# Editing an antibody Fv against a STAS domain-containing protein

The target is a STAS domain-containing protein from an unclassified Amycolatopsis.

Target sequence (residues unprefixed): MARSFKNIDTSGRSSLAVETRHPRPGQALVMVGGEVDLATAPRLADEVNALCRTPHHSVVVDLSGVNFLSVRGIAVLLSLQRHCREASTELSLIFSPAVRRILERLDSSEFFATSELLRPAPMRTGPSCRA

Starting Fv (heavy chain H:, light chain L:, each numbered sequentially): VH: QVQLVQSGAEVKKPGSSVKVSCKASGYTIKHSFMHWVRQAPGQGLEWIGYILAIVSYTEYNQKFKDKATITADESTNTAYMELSSLRSEDTAVYYCARLSSDYGYWGQGTLVTVSS VL: DIQMTQSPSTLSASVGDRVTITCSASSSRIKVHWYQQKPGKAPKLLIYTNSNRASGVPARFSGSGSGTEFTLTISSLQPDDFATYYCHQSRYGLFTFGQGTKVEVK

Structure prediction before any mutation:
């Protein structure tokens, strides 16, 4: 159960779910679901900042469950990518189709290290967590 | 029609600074990236950096981190680049640009000449 | 971080020639874009994402390549094509241009 990101639904429709796991030493998996909007982006930033306080050799951020990503959410991901680059941490991002369209609209689709091995169409299509 | 109009040419002395403006029309810069690129006489294109205006997020080419400061004013739809501690090697045409995978809009360029 | 090396630096050609310019990247998993620049003018996008022609670009321009090797080809050089060509990539939000290839009259 993901306790690190209990979100309060302020609108009755949008929410953010963030769960961070450490499947192996030096590896982090951040699973994100729902909407990263003006109200929820700060919570994602808090989780990312906490992650960056300890060293990792690899980080995977799974956004396949995200159906909206604001410009402020994009800035959070850019900051994570900069941190990983400076720390020599391998970063992989997994985008939903909705997020990919948003990044293309905002001229930033090429800015990010995406996983080239994944076409996750059937595996994660809604809110879900891995334990 | 997207258009980027830059401030006029500048002649500067070594040690001074210059601030180049880039006014956008046909779109709002608030939610997009604005890039700066330079080209010294007879040389190739060098990327300086970008700003994402709404959150003032900047990224710089390491070569220019201590030389250039990129800012934006959303109310006037204008991006700025300031170059400090000018040297003769900073003589170049400076471009602003909005770059995407499938299009590129460039300003007309601003010649900055650093001499005597 | 990613270096882009163009070859040749200068190329002399005649109208009608097939012209090939190459761009080598220091890392794979990038997408390459090609720009044309004429003296005194801003660069103009020709080819995006390795092989797609930008709007209004004549069919004689084509791009190909993958991995670390990318090519811009002009199938039959026209008088308007004498210019300098740059490859470019933007992975990680860090933009890199090749050093340029000047195509000039033989």
């Amino acid at each position: 159960m993901a306790r690190s990101f209990k979100n309060i639904d302020t609108s009755g429709r949008s929410s953010l779910a963030v769960e961070t796991r450490h499947p192996r030493p030096g590896q982090a998996l951040v699973m994100v679901g729902g909407e990263v909007d003006l109200a929820t982006a700060p919570r994602l930033a808090d989780e990312v900042n906490a992650l960056c306080r300890t060293p990792h050799h690899s980080v995977v951020v799974d956004l396949s469950g995200v159906n909206f990503l604001s410009v402020r959410g994009i800035a959070v991901l850019l900051s994570l990518q900069r941190h990983c680059r400076e720390a020599s941490t391998e970063l992989s991002l997994i985008f939903s189709p909705a997020v990919r369209r948003i990044l293309e609209r905002l001229d930033s689709s090429e800015f990010f290290a995406t996983s080239e091995l994944l076409r996750p169409a059937p595996m994660r299509t809604g809110p879900s967590c891995r334990a | 029609q997207v258009q980027l109009v830059q401030s006029g040419a500048e002649v500067k002395k070594p040690g001074s600074s210059v601030k180049v403006s880039c006014k956008a029309s046909g779109y709002t810069i608030k939610h997009s990236f604005m890039h700066w690129v330079r080209q010294a006489p007879g040389q190739g294109l060098e990327w300086i950096g970008y700003i994402l205006a709404i959150v003032s997020y900047t990224e710089y080419n390491q070569k220019f981190k201590d030389k250039a400061t990129i800012t934006a004013d959303e109310s006037t739809n204008t991006a700025y680049m300031e170059l400090s501690s000018l040297r003769s090697e900073d003589t170049a045409v400076y471009y602003c640009a909005r770059l995407s995978s499938d299009y590129g809009y460039w300003g007309q360029g601003t010649l900055v000449t650093v001499s005597s | 971080d990613i270096q882009m090396t163009q070859s040749p630096s200068t190329l002399s050609a005649s109208v009608g020639d097939r012209v090939t310019i190459t761009c080598s990247a220091s890392s794979s998993r990038i997408k390459v874009h090609w720009y044309q620049q004429k003296p005194g003018k801003a660069p103009k996008l020709l080819i995006y994402t390795n092989s797609n022609r930008a709007s209004g670009v004549p069919a004689r321009f084509s791009g190909s390549g993958s991995g670390t090797e990318f090519t811009l080809t002009i199938s039959s050089l026209q008088p308007d094509d004498f210019a300098t060509y740059y490859c470019h990539q933007s992975r990680y939000g860090l933009f890199t241009f090749g050093q340029g290839t000047k195509v000039e009259v033989k």

All structures and binding effects here are computed predictions that experiments would have to confirm.

## Candidate 1

Problem: H:V55 in CDR-H2 packs against target R72. Would replacing the parent sequence with the H:V55->W variant improve predicted binding?

Solution: No, it is a large setback. The tryptophan rests on A75 instead of R72. Its bulky ring probably fits poorly against this helix, where a compact valine sits easily.

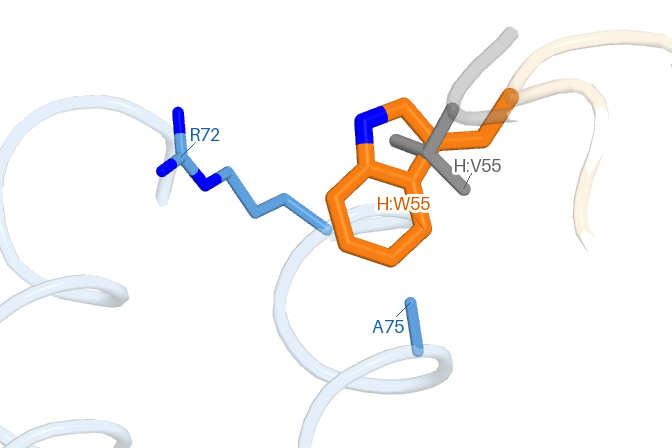
H:V55->W near R72 and A75, with the old side chain gray, the new one orange and target residues blue. In every panel, a dashed line is a polar contact in that particular model; the text follows the consensus of the predictions, so the two can differ.

## Candidate 2

Problem: H:Y50 packs against F111, and H:R98 forms a salt bridge with D107. L:Y92 lies against Q81 and A113, hydrogen-bonding through its backbone to Q81 and F111. Is H:Y50->H with H:R98->N and L:Y92->V predicted to be beneficial, detrimental or neutral?

Solution: Strongly detrimental. The model cannot place this variant reliably. Losing aromatic surface and a charge pair together is a plausible cause, but no single edit can be blamed.

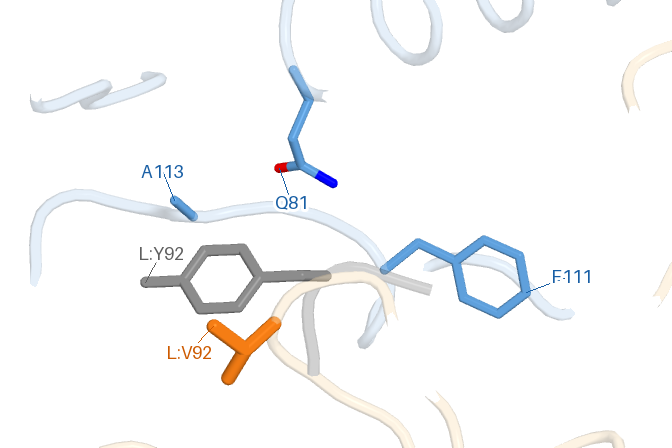
L:Y92->V laid onto the parent's pose, with Q81, F111 and A113.

## Candidate 3

Problem: L:T49 in CDR-L2 grazes E110, while L:G93 in CDR-L3 makes a backbone-to-backbone hydrogen bond with F111. Is predicted binding preserved with L:T49->R and L:G93->F?

Solution: No, it is greatly reduced, and no dependable bound arrangement emerges. Glycine may let the loop approach F111 more closely than phenylalanine allows, though the arginine could also be responsible.

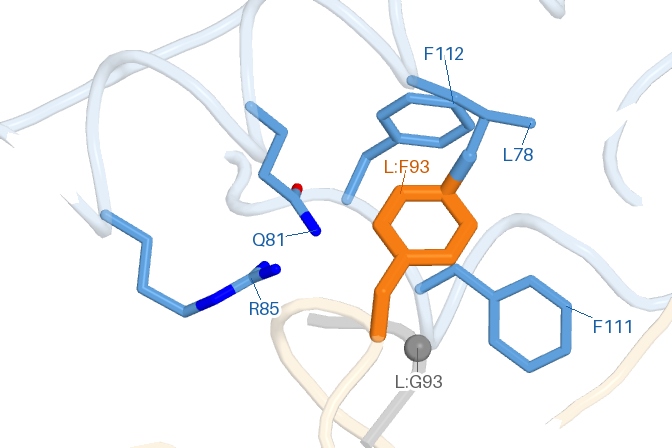
L:G93->F with L78, Q81, R85, F111 and F112.

## Candidate 4

Problem: L:R91 in CDR-L3 forms a salt bridge with E116. With L:R91->Y, does the modelled binder hold the target any differently?

Solution: Not really; it holds about as before. The tyrosine makes no lasting contact, but L:S90 gains a hydrogen bond to the E110 backbone, which may offset the lost bridge. The parent sequence stays.

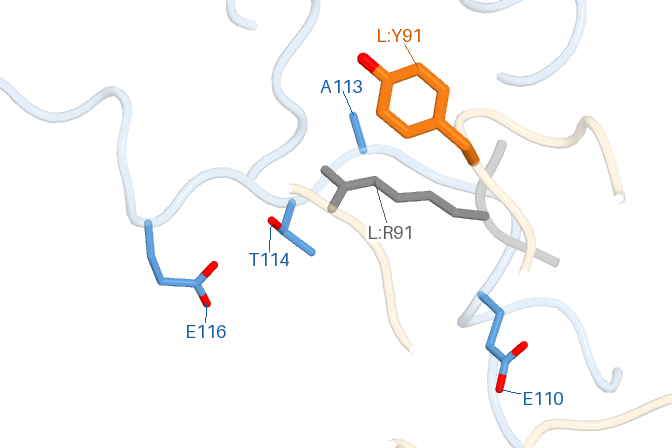
L:R91->Y with E110, A113, T114 and E116.

## Candidate 5

Problem: L:S90 hydrogen-bonds to E110. L:Y92 packs against Q81 and A113, with backbone bonds to Q81 and F111. Does L:S90->M with L:Y92->P improve predicted binding?

Solution: No, it makes it worse. Methionine touches E110 without the hydrogen bond. Proline keeps the bond to Q81 but loses the packing and the bond to F111, consistent with its lack of a ring like tyrosine's and of a backbone NH. Either edit could account for the decline.

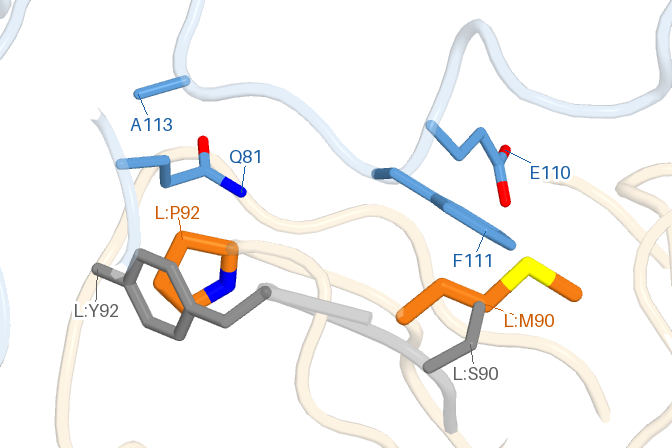
L:Y92->P and L:S90->M with Q81, E110, F111 and A113.

## Candidate 6

Problem: H:Y50 packs against F111. H:Y57 both packs against and hydrogen-bonds to L78 and R82, and H:S100 does the same with D107. If built, would a variant with H:Y50->R, H:Y57->R and H:S100->P be expected to beat the parent sequence?

Solution: Probably not; it would fall far short. Its position on the target is uncertain. The arginines would bring charge to the hydrophobic L78 and F111 and might repel R82, while proline removes a hydroxyl that bonds to D107. These effects cannot be separated.

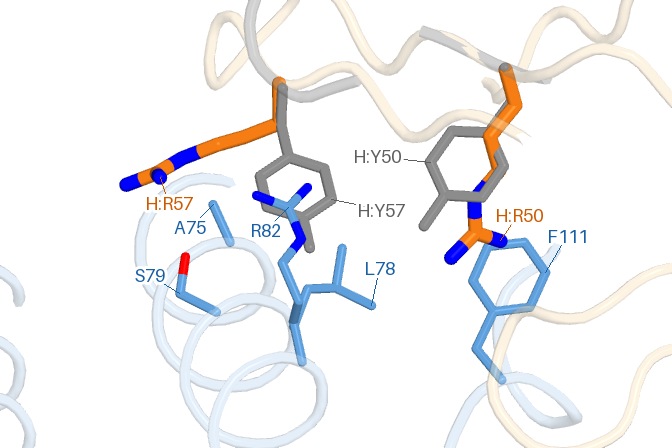
H:Y57->R and H:Y50->R laid onto the parent's pose, with A75, L78, S79, R82 and F111.

## Candidate 7

Problem: H:L52 packs against V71, H:Y57 packs and hydrogen-bonds at L78 and R82, and H:L99 brushes D107. Would adopting H:L52->F, H:Y57->W and H:L99->F improve predicted binding?

Solution: Yes, it is an improvement, and all three edits enter the parent sequence. H:W57 spreads over L78, S79 and R82. H:F52 lightly touches I74, L78 and L106, and H:F99 still only brushes D107. Broader aromatic coverage of the helix may outweigh the losses: the hydrogen bonds of H:Y57, those from H:Y103 to D107 and L:S90 to E110, and the packing of H:S100. No edit earns the credit alone.

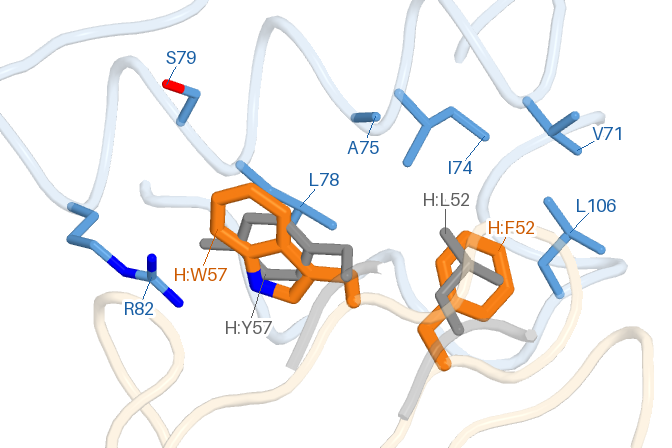
H:Y57->W and H:L52->F with V71, I74, A75, L78, S79, R82 and L106.

## Candidate 8

Problem: H:W57 in CDR-H2 covers L78, S79 and R82. Choose one label for the predicted effect of H:W57->I: beneficial, detrimental or neutral.

Solution: Detrimental. Isoleucine reaches A75 and L78 but gives up S79 and R82. Hydrophobicity alone seems insufficient here; a broad, flat ring can also lie along the arginine's side chain.

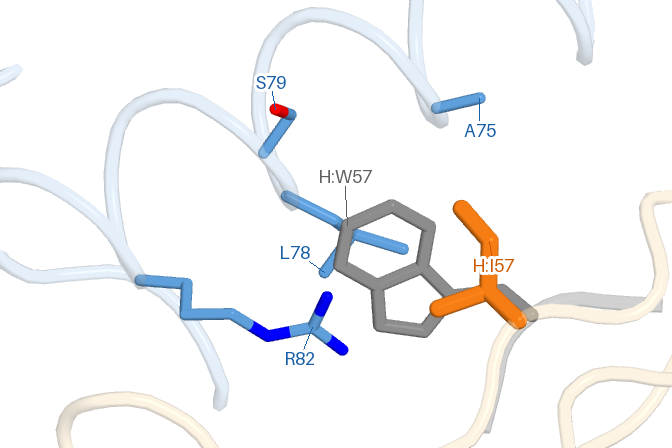
H:W57->I with A75, L78, S79 and R82.

## Candidate 9

Problem: L:R91 now only skims target L91, F111 and A113. L:Y92 packs against Q81, R85, L91 and A113, with backbone bonds to Q81, R85 and F111. Is predicted binding preserved with L:R91->V and L:Y92->D?

Solution: Yes, essentially preserved, and the parent sequence stays. Valine has no steady contact. Aspartate retains packing on Q81 and R85 and the backbone bond to R85. Its negative charge near R85 might compensate for the lost ring, or the two edits might cancel.

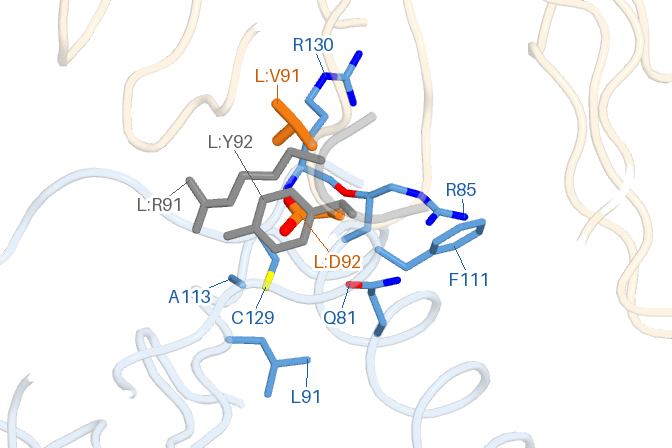
L:Y92->D and L:R91->V with Q81, R85, L91, F111, A113, C129 and R130.

## Candidate 10

Problem: L:R91 makes only glancing contact with target L91, F111 and A113. If L:R91->Y goes into the current parent sequence, does the modelled binder hold on any differently?

Solution: Yes, it holds on better, and the edit is kept. The tyrosine has no persistent target contact, but H:H35 now packs against F111, suggesting an indirect effect. The same edit was neutral in candidate 4, perhaps because there it cost a salt bridge to E116.

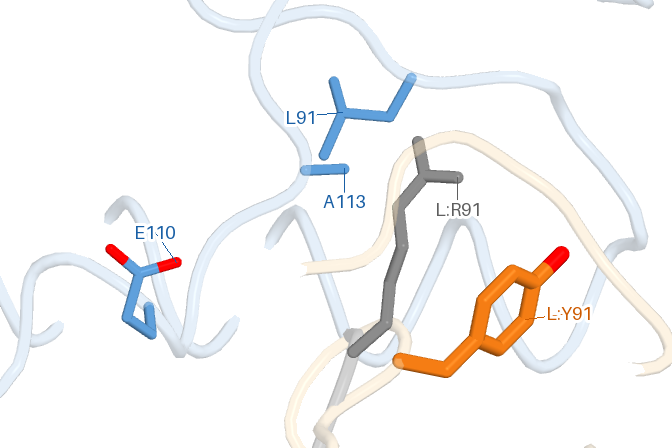
L:R91->Y with target L91, E110 and A113.

## Candidate 11

Problem: L:N52 and L:R53 in CDR-L2 have no steady contact with the target. Does L:N52->L with L:R53->S improve predicted binding?

Solution: No, it is roughly neutral, and neither edit is kept. The replacements also fail to engage the target, which probably explains why their altered polarity and charge matter little.

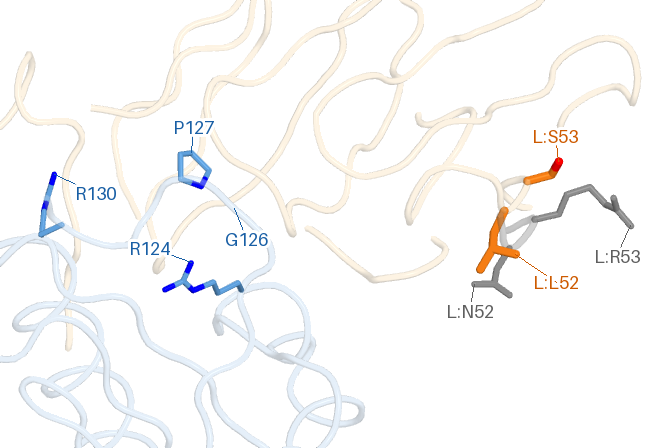
L:N52->L and L:R53->S with R124, G126, P127 and R130.

## Candidate 12

Problem: Neither H:D102 in CDR-H3 nor L:S55 in CDR-L2 touches the target consistently. Would a variant with H:D102->S and L:S55->R be expected to beat the parent sequence?

Solution: Probably not; they would be even, so the parent stays. Neither new residue finds a stable partner, and the added positive charge appears to buy nothing at these positions.

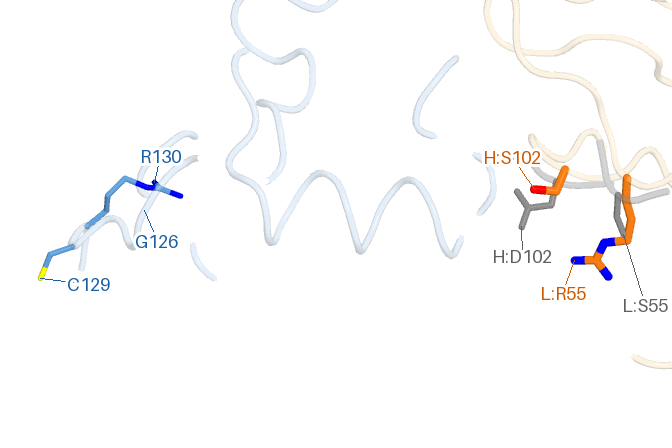
H:D102->S and L:S55->R with G126, C129 and R130.

## Candidate 13

Problem: L:S55 makes no lasting target contact. Would exchanging the parent sequence for the L:S55->L variant improve predicted binding?

Solution: No, it is a lateral change and is not kept. Leucine also stays clear of the target, so it presumably has no target surface to bury.

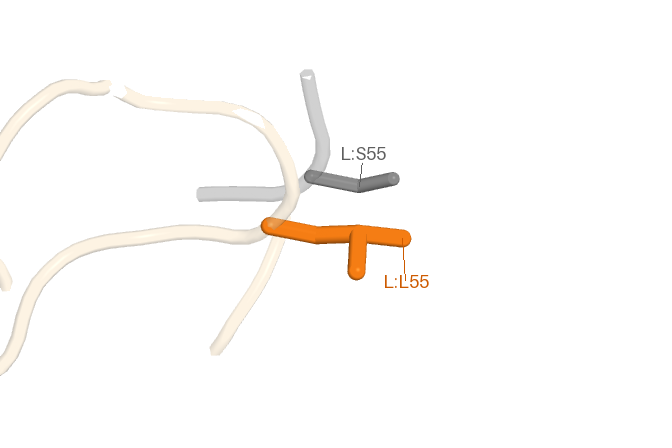
L:S55->L, with no target residue close enough to be drawn.

## Candidate 14

Problem: H:R98 in CDR-H3 forms a salt bridge with D107, and L:S90 hydrogen-bonds to the E110 backbone. Is H:R98->L with L:S90->F predicted to be beneficial, detrimental or neutral?

Solution: Detrimental. Leucine loses hold of D107. Phenylalanine packs against E110 and F111, and L:Y92 gains C84, but the L:G93 backbone bond to F111 and the H:V55 contact with A75 disappear. New packing apparently fails to repay the lost polar bonds, though each edit's share is unknown.

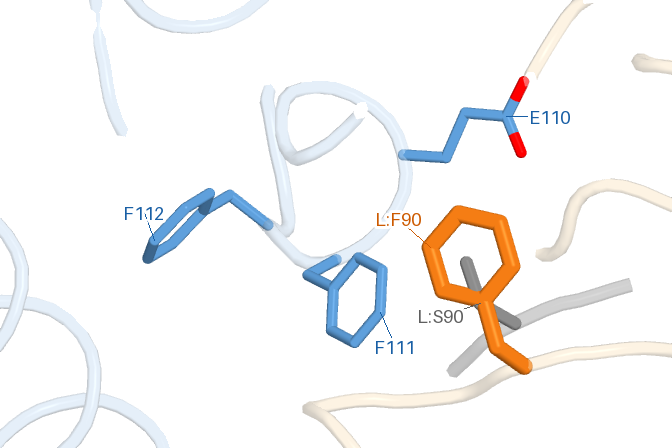
L:S90->F with E110, F111 and F112.

## Candidate 15

Problem: H:F33 in CDR-H1 packs against L78, S108 and F111, while H:S101 in CDR-H3 grazes D107. Is predicted binding preserved with H:F33->P and H:S101->R?

Solution: Preserved and improved, so both edits join the parent sequence. Proline packs against D107 and F111. Arginine forms a salt bridge with E104 and lies against E110. H:S32 gains packing and a hydrogen bond at D107, and H:F52 settles against L106. The positive charge plausibly suits this acidic patch, and the smaller proline may let CDR-H1 approach, but neither is tested alone.

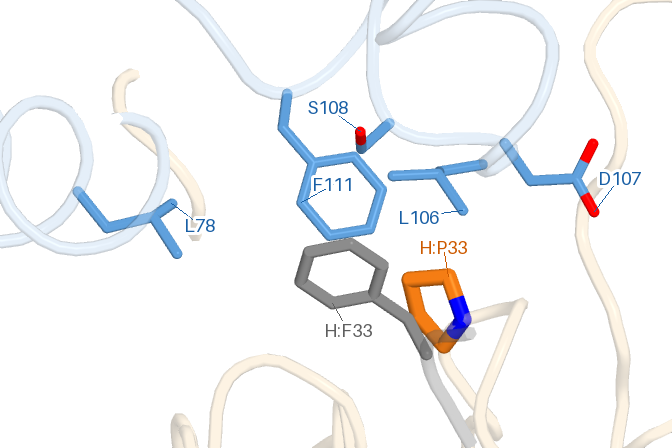
H:F33->P with L78, L106, D107, S108 and F111.

## Candidate 16

Problem: L:L94 in CDR-L3 packs against R85. With L:L94->Y, does the modelled binder hold on any differently?

Solution: Not really, and the leucine stays. Tyrosine also packs against R85, as L:Y91 now does, while H:H35 loses F111. The gain and loss may balance.

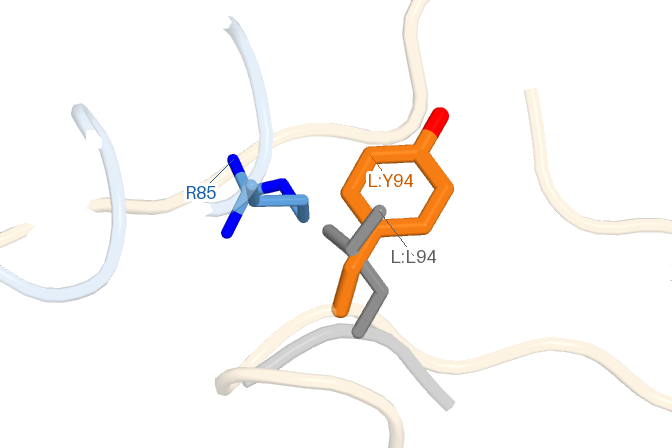
L:L94->Y with R85.

## Candidate 17

Problem: H:P33 packs against D107 and F111, H:W57 covers L78, S79 and R82, and L:T49 hydrogen-bonds to E110. Does combining H:P33->N, H:W57->H and L:T49->R improve predicted binding?

Solution: No, it makes it worse. Asparagine keeps F111 and bonds to the D107 backbone. Arginine bonds to S109 and forms a salt bridge with E110. H:F52 gains F111 and H:Y103 gains E110. However, histidine touches only L78, H:V55 leaves V71, and H:S100 loses its bond to D107. Shrinking H:W57 is a likely contributor, given candidate 8, but it is not isolated here.

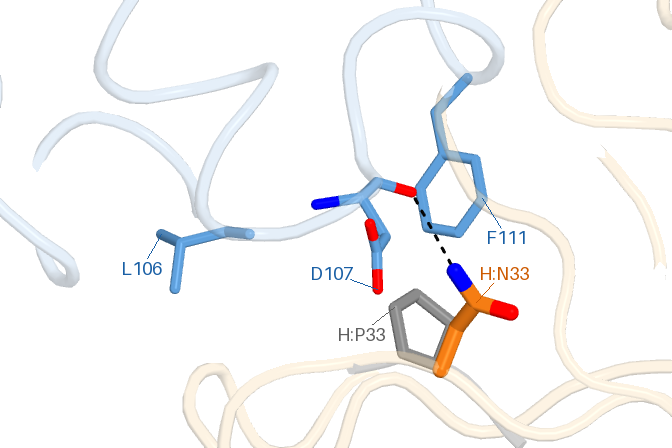
H:P33->N with L106, D107 and F111.

## The best design and what the target favors

Candidate 15 is the overall best, predicted to bind far better than the start, with a confidently modelled interface. It carries H:F33->P, H:L52->F, H:Y57->W, H:L99->F, H:S101->R and L:R91->Y.

Final sequence: VH: QVQLVQSGAEVKKPGSSVKVSCKASGYTIKHSPMHWVRQAPGQGLEWIGYIFAIVSWTEYNQKFKDKATITADESTNTAYMELSSLRSEDTAVYYCARFSRDYGYWGQGTLVTVSS VL: DIQMTQSPSTLSASVGDRVTITCSASSSRIKVHWYQQKPGKAPKLLIYTNSNRASGVPARFSGSGSGTEFTLTISSLQPDDFATYYCHQSYYGLFTFGQGTKVEVK

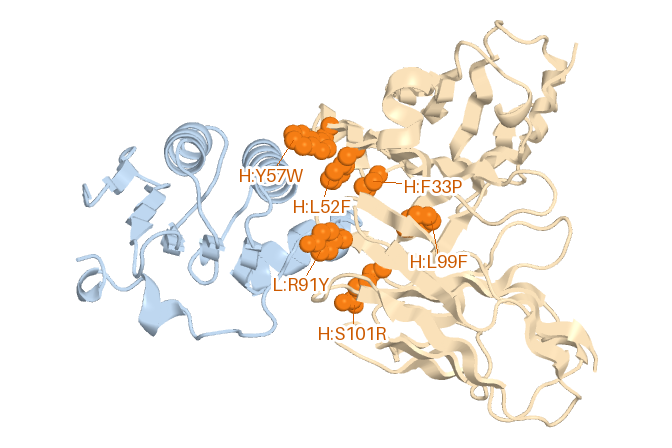
The whole final complex, with the target pale blue, the binder pale orange and side chains that differ from the start as orange spheres.

Along the target helix from V71 to R85, the predictions favor compact hydrophobic residues at H:I54 and H:V55, a large aromatic at H:W57, and an acid at H:E59 to pair with R82 and R85. Target F111 is surrounded by H:P33, H:H35, H:Y50 and L:F95, with L:G93 bonding to its backbone. Nearby, H:F52 covers L106 and S108, and L:Y92 spans Q81 to R85 and reaches L91 and A113.

The acidic E104, D107 and E110 are best met, in these models, by arginines at H:R98 and H:R101 and small hydroxyl-bearing residues at H:S32, H:S100, L:T49 and L:S90. Tyrosine at L:Y91 appears to help indirectly, depending on the surrounding sequence.

The predictions argue most directly against tryptophan at H:V55 and isoleucine at H:W57. Combined edits also suggest avoiding bulk at L:S90 or L:G93, replacement of H:Y50, and loss of the H:R98 charge. Edits at positions that never engage the target, such as L:N52, L:R53, L:S55 and H:D102, bring little predicted change.